Reading mutations in a minibinder for a head-tail adaptor protein

The target is a head-tail adaptor protein from Ahrensia, or possibly one domain of it. Its site combines a strand available for backbone pairing, a hydrophobic patch and loops bearing charged residues.

Target sequence: MMKPLYLDAGAFRDLLSMEQNDQIEDGYGGYVDDWSPVSQNWARIVPARADFSVRAEVNEANYTHIIDLRQPVAADVSMRFVAGGDTRHFTILAVYDPDETGRYLRCICRKEGESA

Starting binder, 69 residues: GYPYMYLRFGNRLYVARLEPLPDDPDGYPNILIKDIKPRDSKDYREVNVRVKSFLEAIEEVYELIEEEQ

The two are predicted to dock like this:
């Protein structure tokens, strides 16, 4: 039995749009992405520390943020989060219930596209 | 049931089954990664690896998927 998590409600202060990818055929046997909003959710966003990336030579698996949502919510690894009027995109890499109580959904994410 | 963890690896989606193990007397939670499969497949790859956290489980699962590449 896992220990329950008690996350501070005030930490859920970032409003994120959750988007679904409805891939569209491009007419050449391939697909292009077609992202559309599904819902907006207040989220807890915590930057991941760089020192745990020491084993992450897997380029596709480098994560940068932990994003928690309060359930019910239908976040899925096929989706992404968007904030700041489409200026911040978070690819969802993993999704699980962090304490198996059905209160939270933890999403391990990579923030995309931001240049220095 | 057992906790499921859903993962993305590039354009592929996976499911891992995890089993919390009895508490270790040293206070570390133990999680057994039982198996991994592509989401749309019935073919599970048995793993049976013990890790100490969900973050370690994610990293281990990604390494196992990459080794198949």
């Amino acid at each position: 039995m896992m220990k329950p998590l008690y996350l501070d409600a005030g930490a859920f202060r970032d409003l994120l749009s959750m988007e679904q990818n409805d891939q569209i055929e491009d007419g050449y046997g391939g697909y292009v992405d077609d992202w559309s909003p599904v819902s907006q959710n207040w989220a807890r966003i915590v930057p991941a520390r760089a020192d745990f990336s020491v084993r992450a030579e897997v380029n596709e698996a480098n994560y940068t943020h932990i994003i928690d949502l309060r359930q019910p919510v239908a976040a899925d690894v096929s989706m992404r989060f968007v904030a700041g009027g489409d200026t911040r995109h978070f690819t969802i890499l993993a999704v699980y219930d962090p304490d198996e109580t059905g209160r939270y959904l933890r999403c391990i994410c990579r923030k995309e596209g931001e240049s220095a | 049931g057992y906790p499921y963890m859903y993962l993305r690896f590039g354009n592929r989606l996976y499911v891992a089954r995890l089993e919390p193990l009895p508490d270790d007397p040293d206070g570390y939670p133990n999680i057994l990664i039982k198996d991994i499969k592509p989401r749309d497949s019935k073919d599970y790859r048995e793993v049976n690896v013990r890790v100490k956290s969900f973050l370690e489980a994610i990293e281990e699962v990604y390494e196992l998927i990459e080794e198949e590449q």

The binder's first strand pairs with target L93 and V95, while its helix covers target Y63, A94 and I108. Nothing here is measured: all structures and effects on binding are computed predictions. Each design is compared with the reference, the best so far, initially the starting binder.

What's the verdict on G10A with E66Q?

Result: Unfavourable, with weaker predicted binding. Binder loop position 10 still only grazes target E60, and helix position 66, now uncharged, still meets target V58. Binder E59 loses its hydrogen bond to target Y63, but the contacts offer no clear explanation.

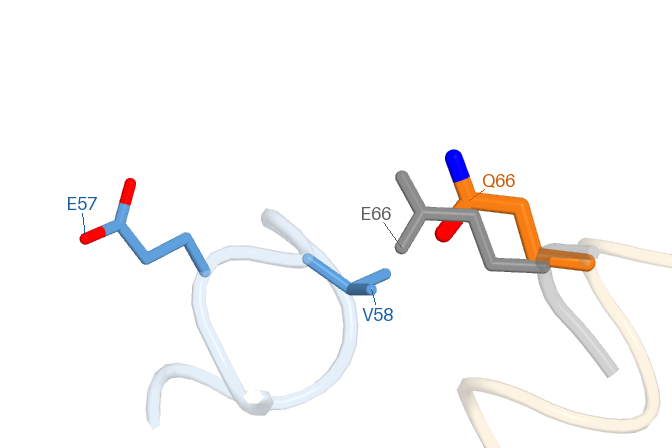
E66Q near target E57 and V58, with the old side chain gray, the new one orange and target residues blue. Here and below, any dashes link polar atoms that lie close in one sampled model; only those that persist from model to model count as bonds in the text.

Do Y6R and I58F bring about stronger binding than the reference's?

Result: Yes, stronger binding is predicted, and both carry forward. On the binder's first strand, R6 keeps tyrosine's contacts with target V77 and V95 and adds a salt bridge to target D76. On the helix, the larger F58 reaches beyond target A94 and I108 to A61, Y63 and L93. Charge pairing, fuller hydrophobic coverage or both could be responsible.

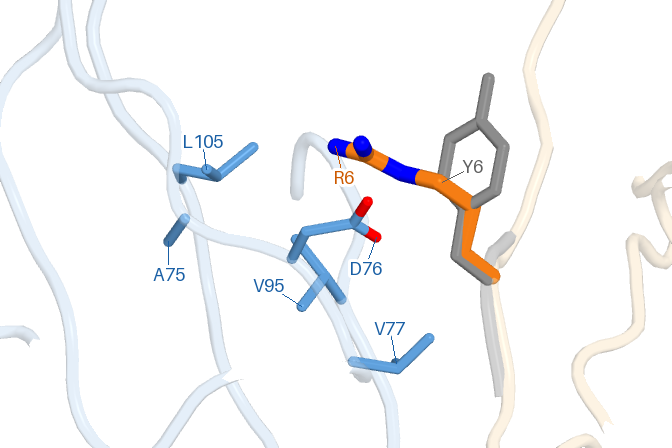
Y6R beside target D76, V77 and V95.

Does the variant with R6W and F58I bind less well than the reference?

Result: Yes, far less well in the prediction. Tryptophan stays against target V77 but cannot form the salt bridge to D76, and isoleucine withdraws from target A61, Y63 and L93. Either loss may matter.

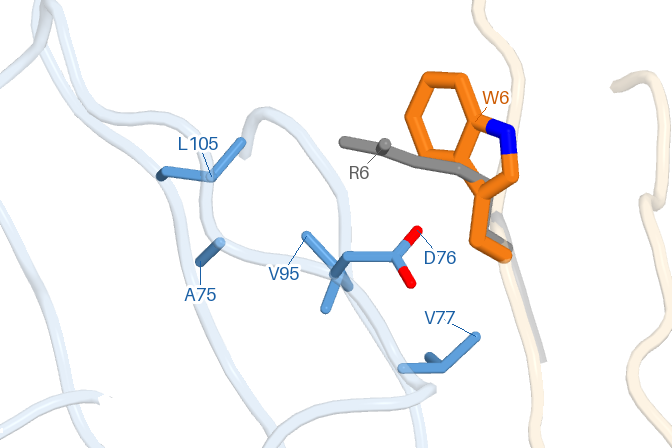
R6W beside target D76, V77 and V95.

Could you say whether G1S with E59F is a favourable change?

Result: Yes, it is predicted to be favourable, and this becomes the reference. Binder position 1 has no lasting contact either way. Helix position 59 trades hydrogen bonds to target D51 and Y63 for a ring lying against target V54, N59 and Y63. Burying that surface may help, though the mutations are not tested separately.

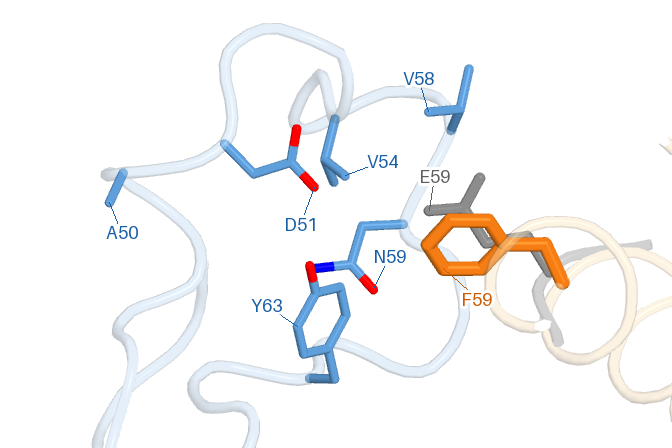
E59F among target D51, V54, N59 and Y63.

How does F59E with Y62I compare with the reference?

Result: It probably matches the reference. Glutamate at binder position 59 retains only target Y63, while isoleucine at 62 adds target V58 to tyrosine's contacts with target E60 and A61. Gains along the helix may offset the lost ring. Binder F59 and Y62 stay.

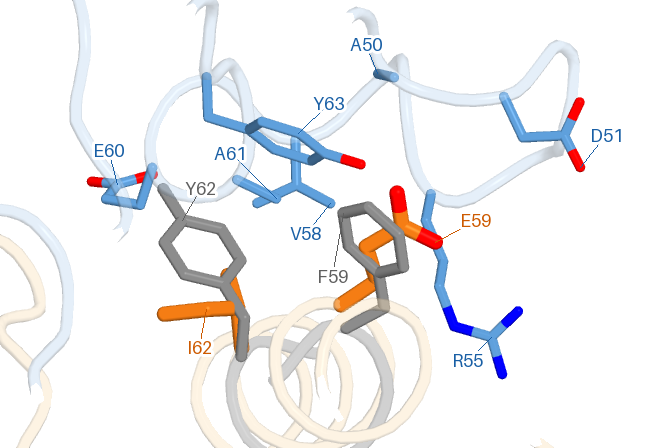
F59E and Y62I near target V58, E60, A61 and Y63.

Which tag fits M5Y with R6W: better, worse or tie?

Result: Worse, by a large predicted margin. Binder Y5 gains a hydrogen bond to target E100 but gives up methionine's contact with target A94. Binder W6 loses the backbone bond to target V95, and both it and binder R39 now lack salt bridges to target D76. This suggests a poorly anchored strand.

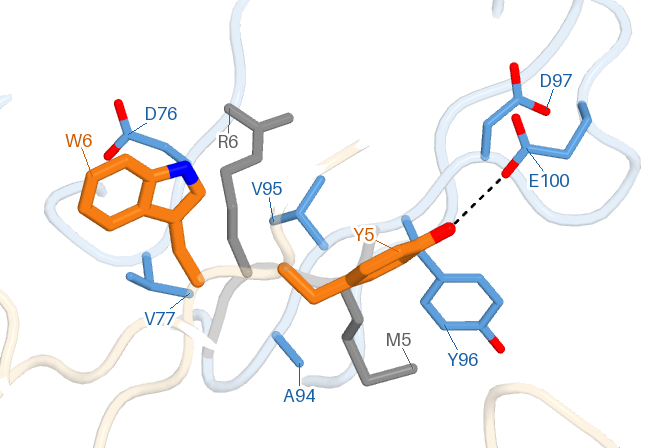
M5Y and R6W near target D76, A94, V95 and E100.

What's the verdict on R6V with L7D?

Result: Very unfavourable, with much weaker binding predicted. The binder cannot be placed reliably, so its new contacts are unknown. Valine cannot reproduce arginine's charge pairing with target D76, and aspartate would put a charge where leucine skims hydrophobic target V77, L93 and A94. Both are plausible costs.

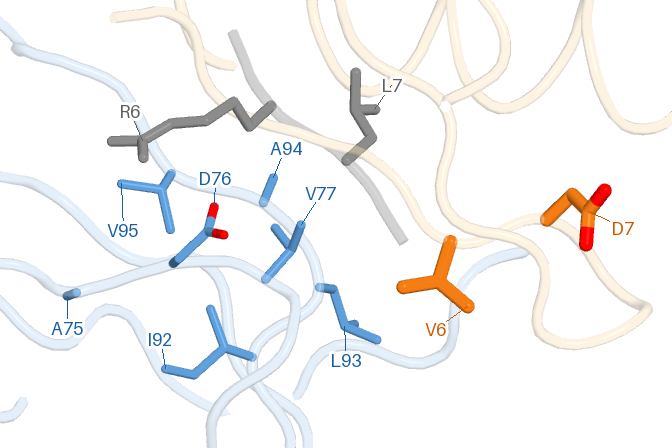
R6V and L7D, laid onto the reference's pose, near target D76, V77, L93 and A94.

Do P3Q, E63R and E66R bring about stronger binding?

Result: Yes, modelled binding strengthens, and all three carry forward. Where proline meets only target E100, binder Q3 also lies against target Y96 and D97, hydrogen bonding to E100 and the D97 backbone. The helix mutations remove negative charges near target E60, and binder R66 forms a salt bridge with it. New bonds and relieved repulsion may both contribute.

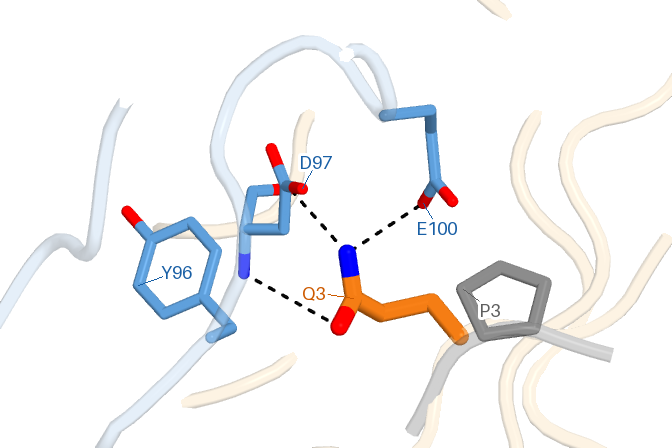
P3Q beside target Y96, D97 and E100.

Does the variant with M5F, R8Q and F59Y bind less well?

Result: Yes, it is expected to bind far less well. Binder F5 keeps target A94 and Y96. Binder Q8 bonds to the backbone of target S78, where arginine bonds to that of V77, and binder Y59 shifts from target V58 and N59 to A56 and A61. Binder F54 also loses target P98. These modest rearrangements do not readily explain so large a drop.

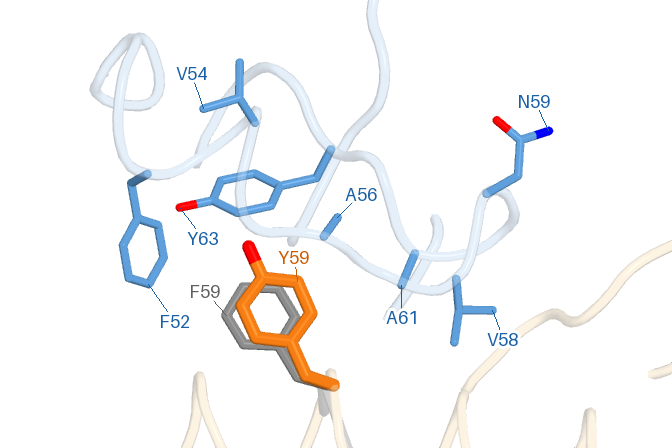
F59Y among target A56, V58, N59, A61 and Y63.

Would you call F54R with F58L a favourable change?

Result: No, it is predicted to be unfavourable. On the helix, R54 gains a salt bridge to target E100 and hydrogen bonds to the target backbone, but gives up phenylalanine's nonpolar contacts with target M2 and P98. The smaller binder L58 no longer reaches target L93. The polar gains apparently fail to repay the hydrophobic losses.

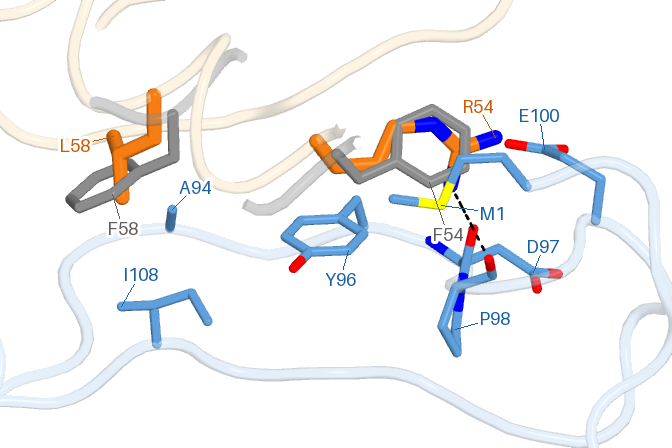
F54R and F58L near target A94, Y96, P98, E100 and I108.

How would you rate L21I with R66M against the reference?

Result: It probably matches the reference, which stays. Binder loop position 21 loses a marginal contact with target M1. Binder M66 rests against target E60 without arginine's salt bridge, suggesting that this bridge is dispensable.

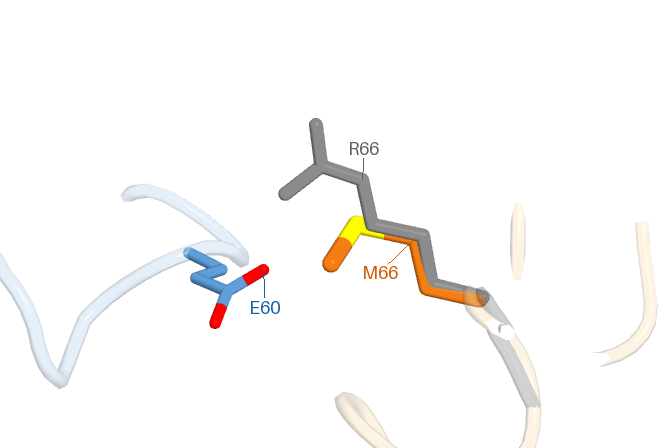
R66M beside target E60.

Is L13F with L21G better, worse or a tie?

Result: A predicted tie, so neither is kept. On the binder's second strand, F13 adds target S78 to leucine's contact with V77, while G21 only brushes target M1, as leucine does. Both positions seem tolerant.

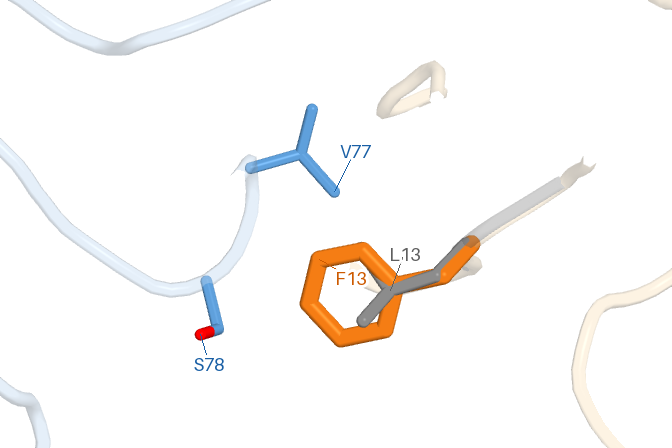
L13F beside target V77 and S78.

What's the verdict on Q3E with P22L?

Result: Neutral, with predicted binding about unchanged, and the reference stays. Binder E3 keeps the bond to the target D97 backbone, but faces target E100 with a like charge instead of a hydrogen bond. A new bond from binder S1 to E100 may compensate. Binder loop position 22 contacts target M1 either way.

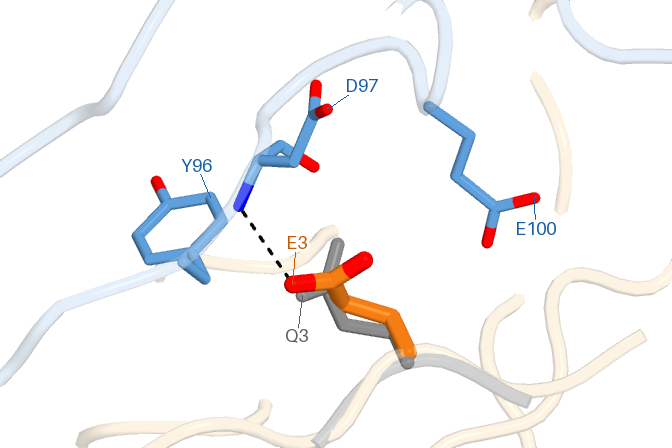
Q3E beside target Y96, D97 and E100.

Do P22F, R39S and L55W bring about stronger binding?

Result: No, computed binding weakens greatly. Binder F22 adds target M2, and W55 on the helix extends from target Y63 to I66 and I108. However, binder loop residue 39 loses its salt bridge to target D76, and binder R6, P20 and F59 lose some contact. The missing charge, crowding by the larger rings or both may be responsible.

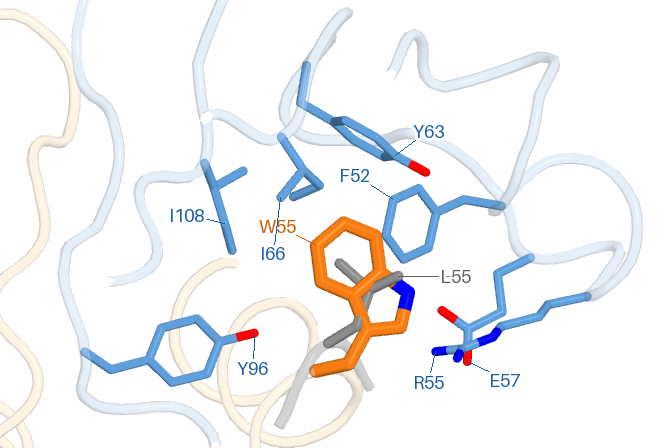
L55W among target Y63, I66 and I108.

Does the variant with Y2V and R39I bind less well?

Result: Yes, weaker binding is predicted. Binder position 2 loses only a faint contact with target E100, whereas isoleucine at 39 forfeits the salt bridge to target D76. This again suggests that the bridge matters, without isolating it.

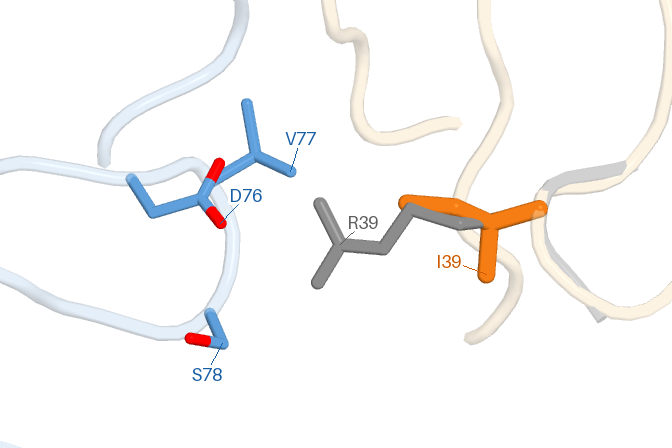
R39I near target D76, V77 and S78.

Could you say whether R6F with R66L is favourable?

Result: No, the prediction is unfavourable. Binder F6 retains target V77 and the backbone bond to V95 but loses target A75 and D76. Binder L66 exchanges the salt bridge to target E60 for contact with target V58. Since methionine appears tolerated at 66, losing R6 is the likelier cost.

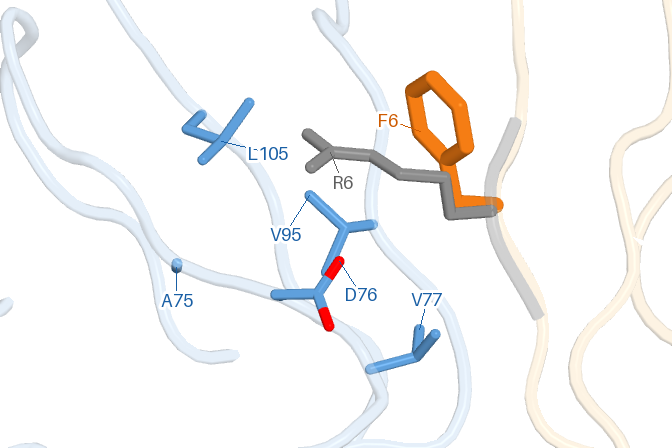
R6F beside target A75, D76, V77 and V95.

How does M5S with R8L compare with the reference?

Result: It probably underperforms by a wide margin. Serine is too small to cover target A94 and Y96 as methionine does. Leucine keeps the backbone pairing with target L93 but lacks arginine's hydrogen bond to the target V77 backbone. Binder F58 also loses L93, suggesting a looser fit around the paired strands.

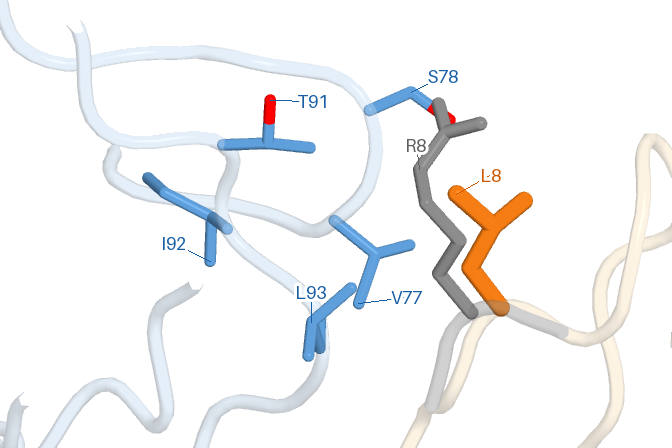
R8L near target V77, S78 and L93.

The best design overall carries G1S, P3Q, Y6R, I58F, E59F, E63R and E66R. It is predicted to bind far better than the start, with a confidently modelled interface.

Final sequence: SYQYMRLRFGNRLYVARLEPLPDDPDGYPNILIKDIKPRDSKDYREVNVRVKSFLEAFFEVYRLIREEQ

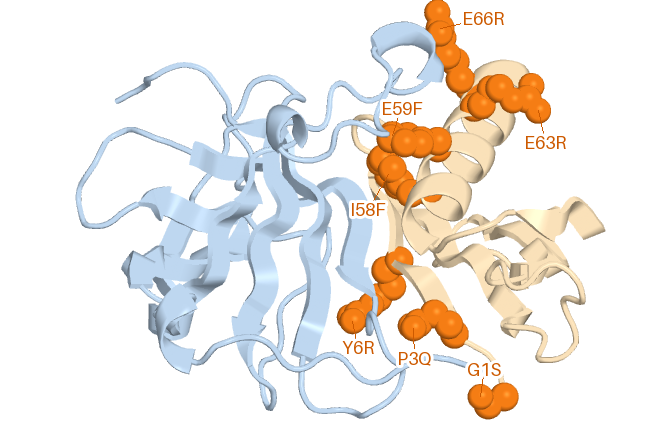
The final complex, with the target pale blue, the binder pale orange and side chains that differ from the start as orange spheres.

The predictions favour a binder strand paired with target L93 and V95, carrying methionine at 5 over target A94 and Y96 and arginine at 8 reaching the target V77 backbone. They favour arginines at binder positions 6 and 39 around target D76, and a side chain at 3 that can hydrogen bond to the target D97 backbone. Because mutations come in groups, each preference is an inference.

On the binder helix, the predictions favour phenylalanine at 54, against target M2, Y96 and P98, and at 58, against target A61, L93, A94 and I108. Phenylalanine also suits 59, with less certain benefit. Binder positions 63 and 66 seem best without negative charge near target E60, though a salt bridge there appears optional. They weigh against replacing the binder's arginines at 6, 8 and 39, putting serine or aromatic rings at 5, introducing charge at 7 or 54, shrinking 58, or placing tryptophan at 55.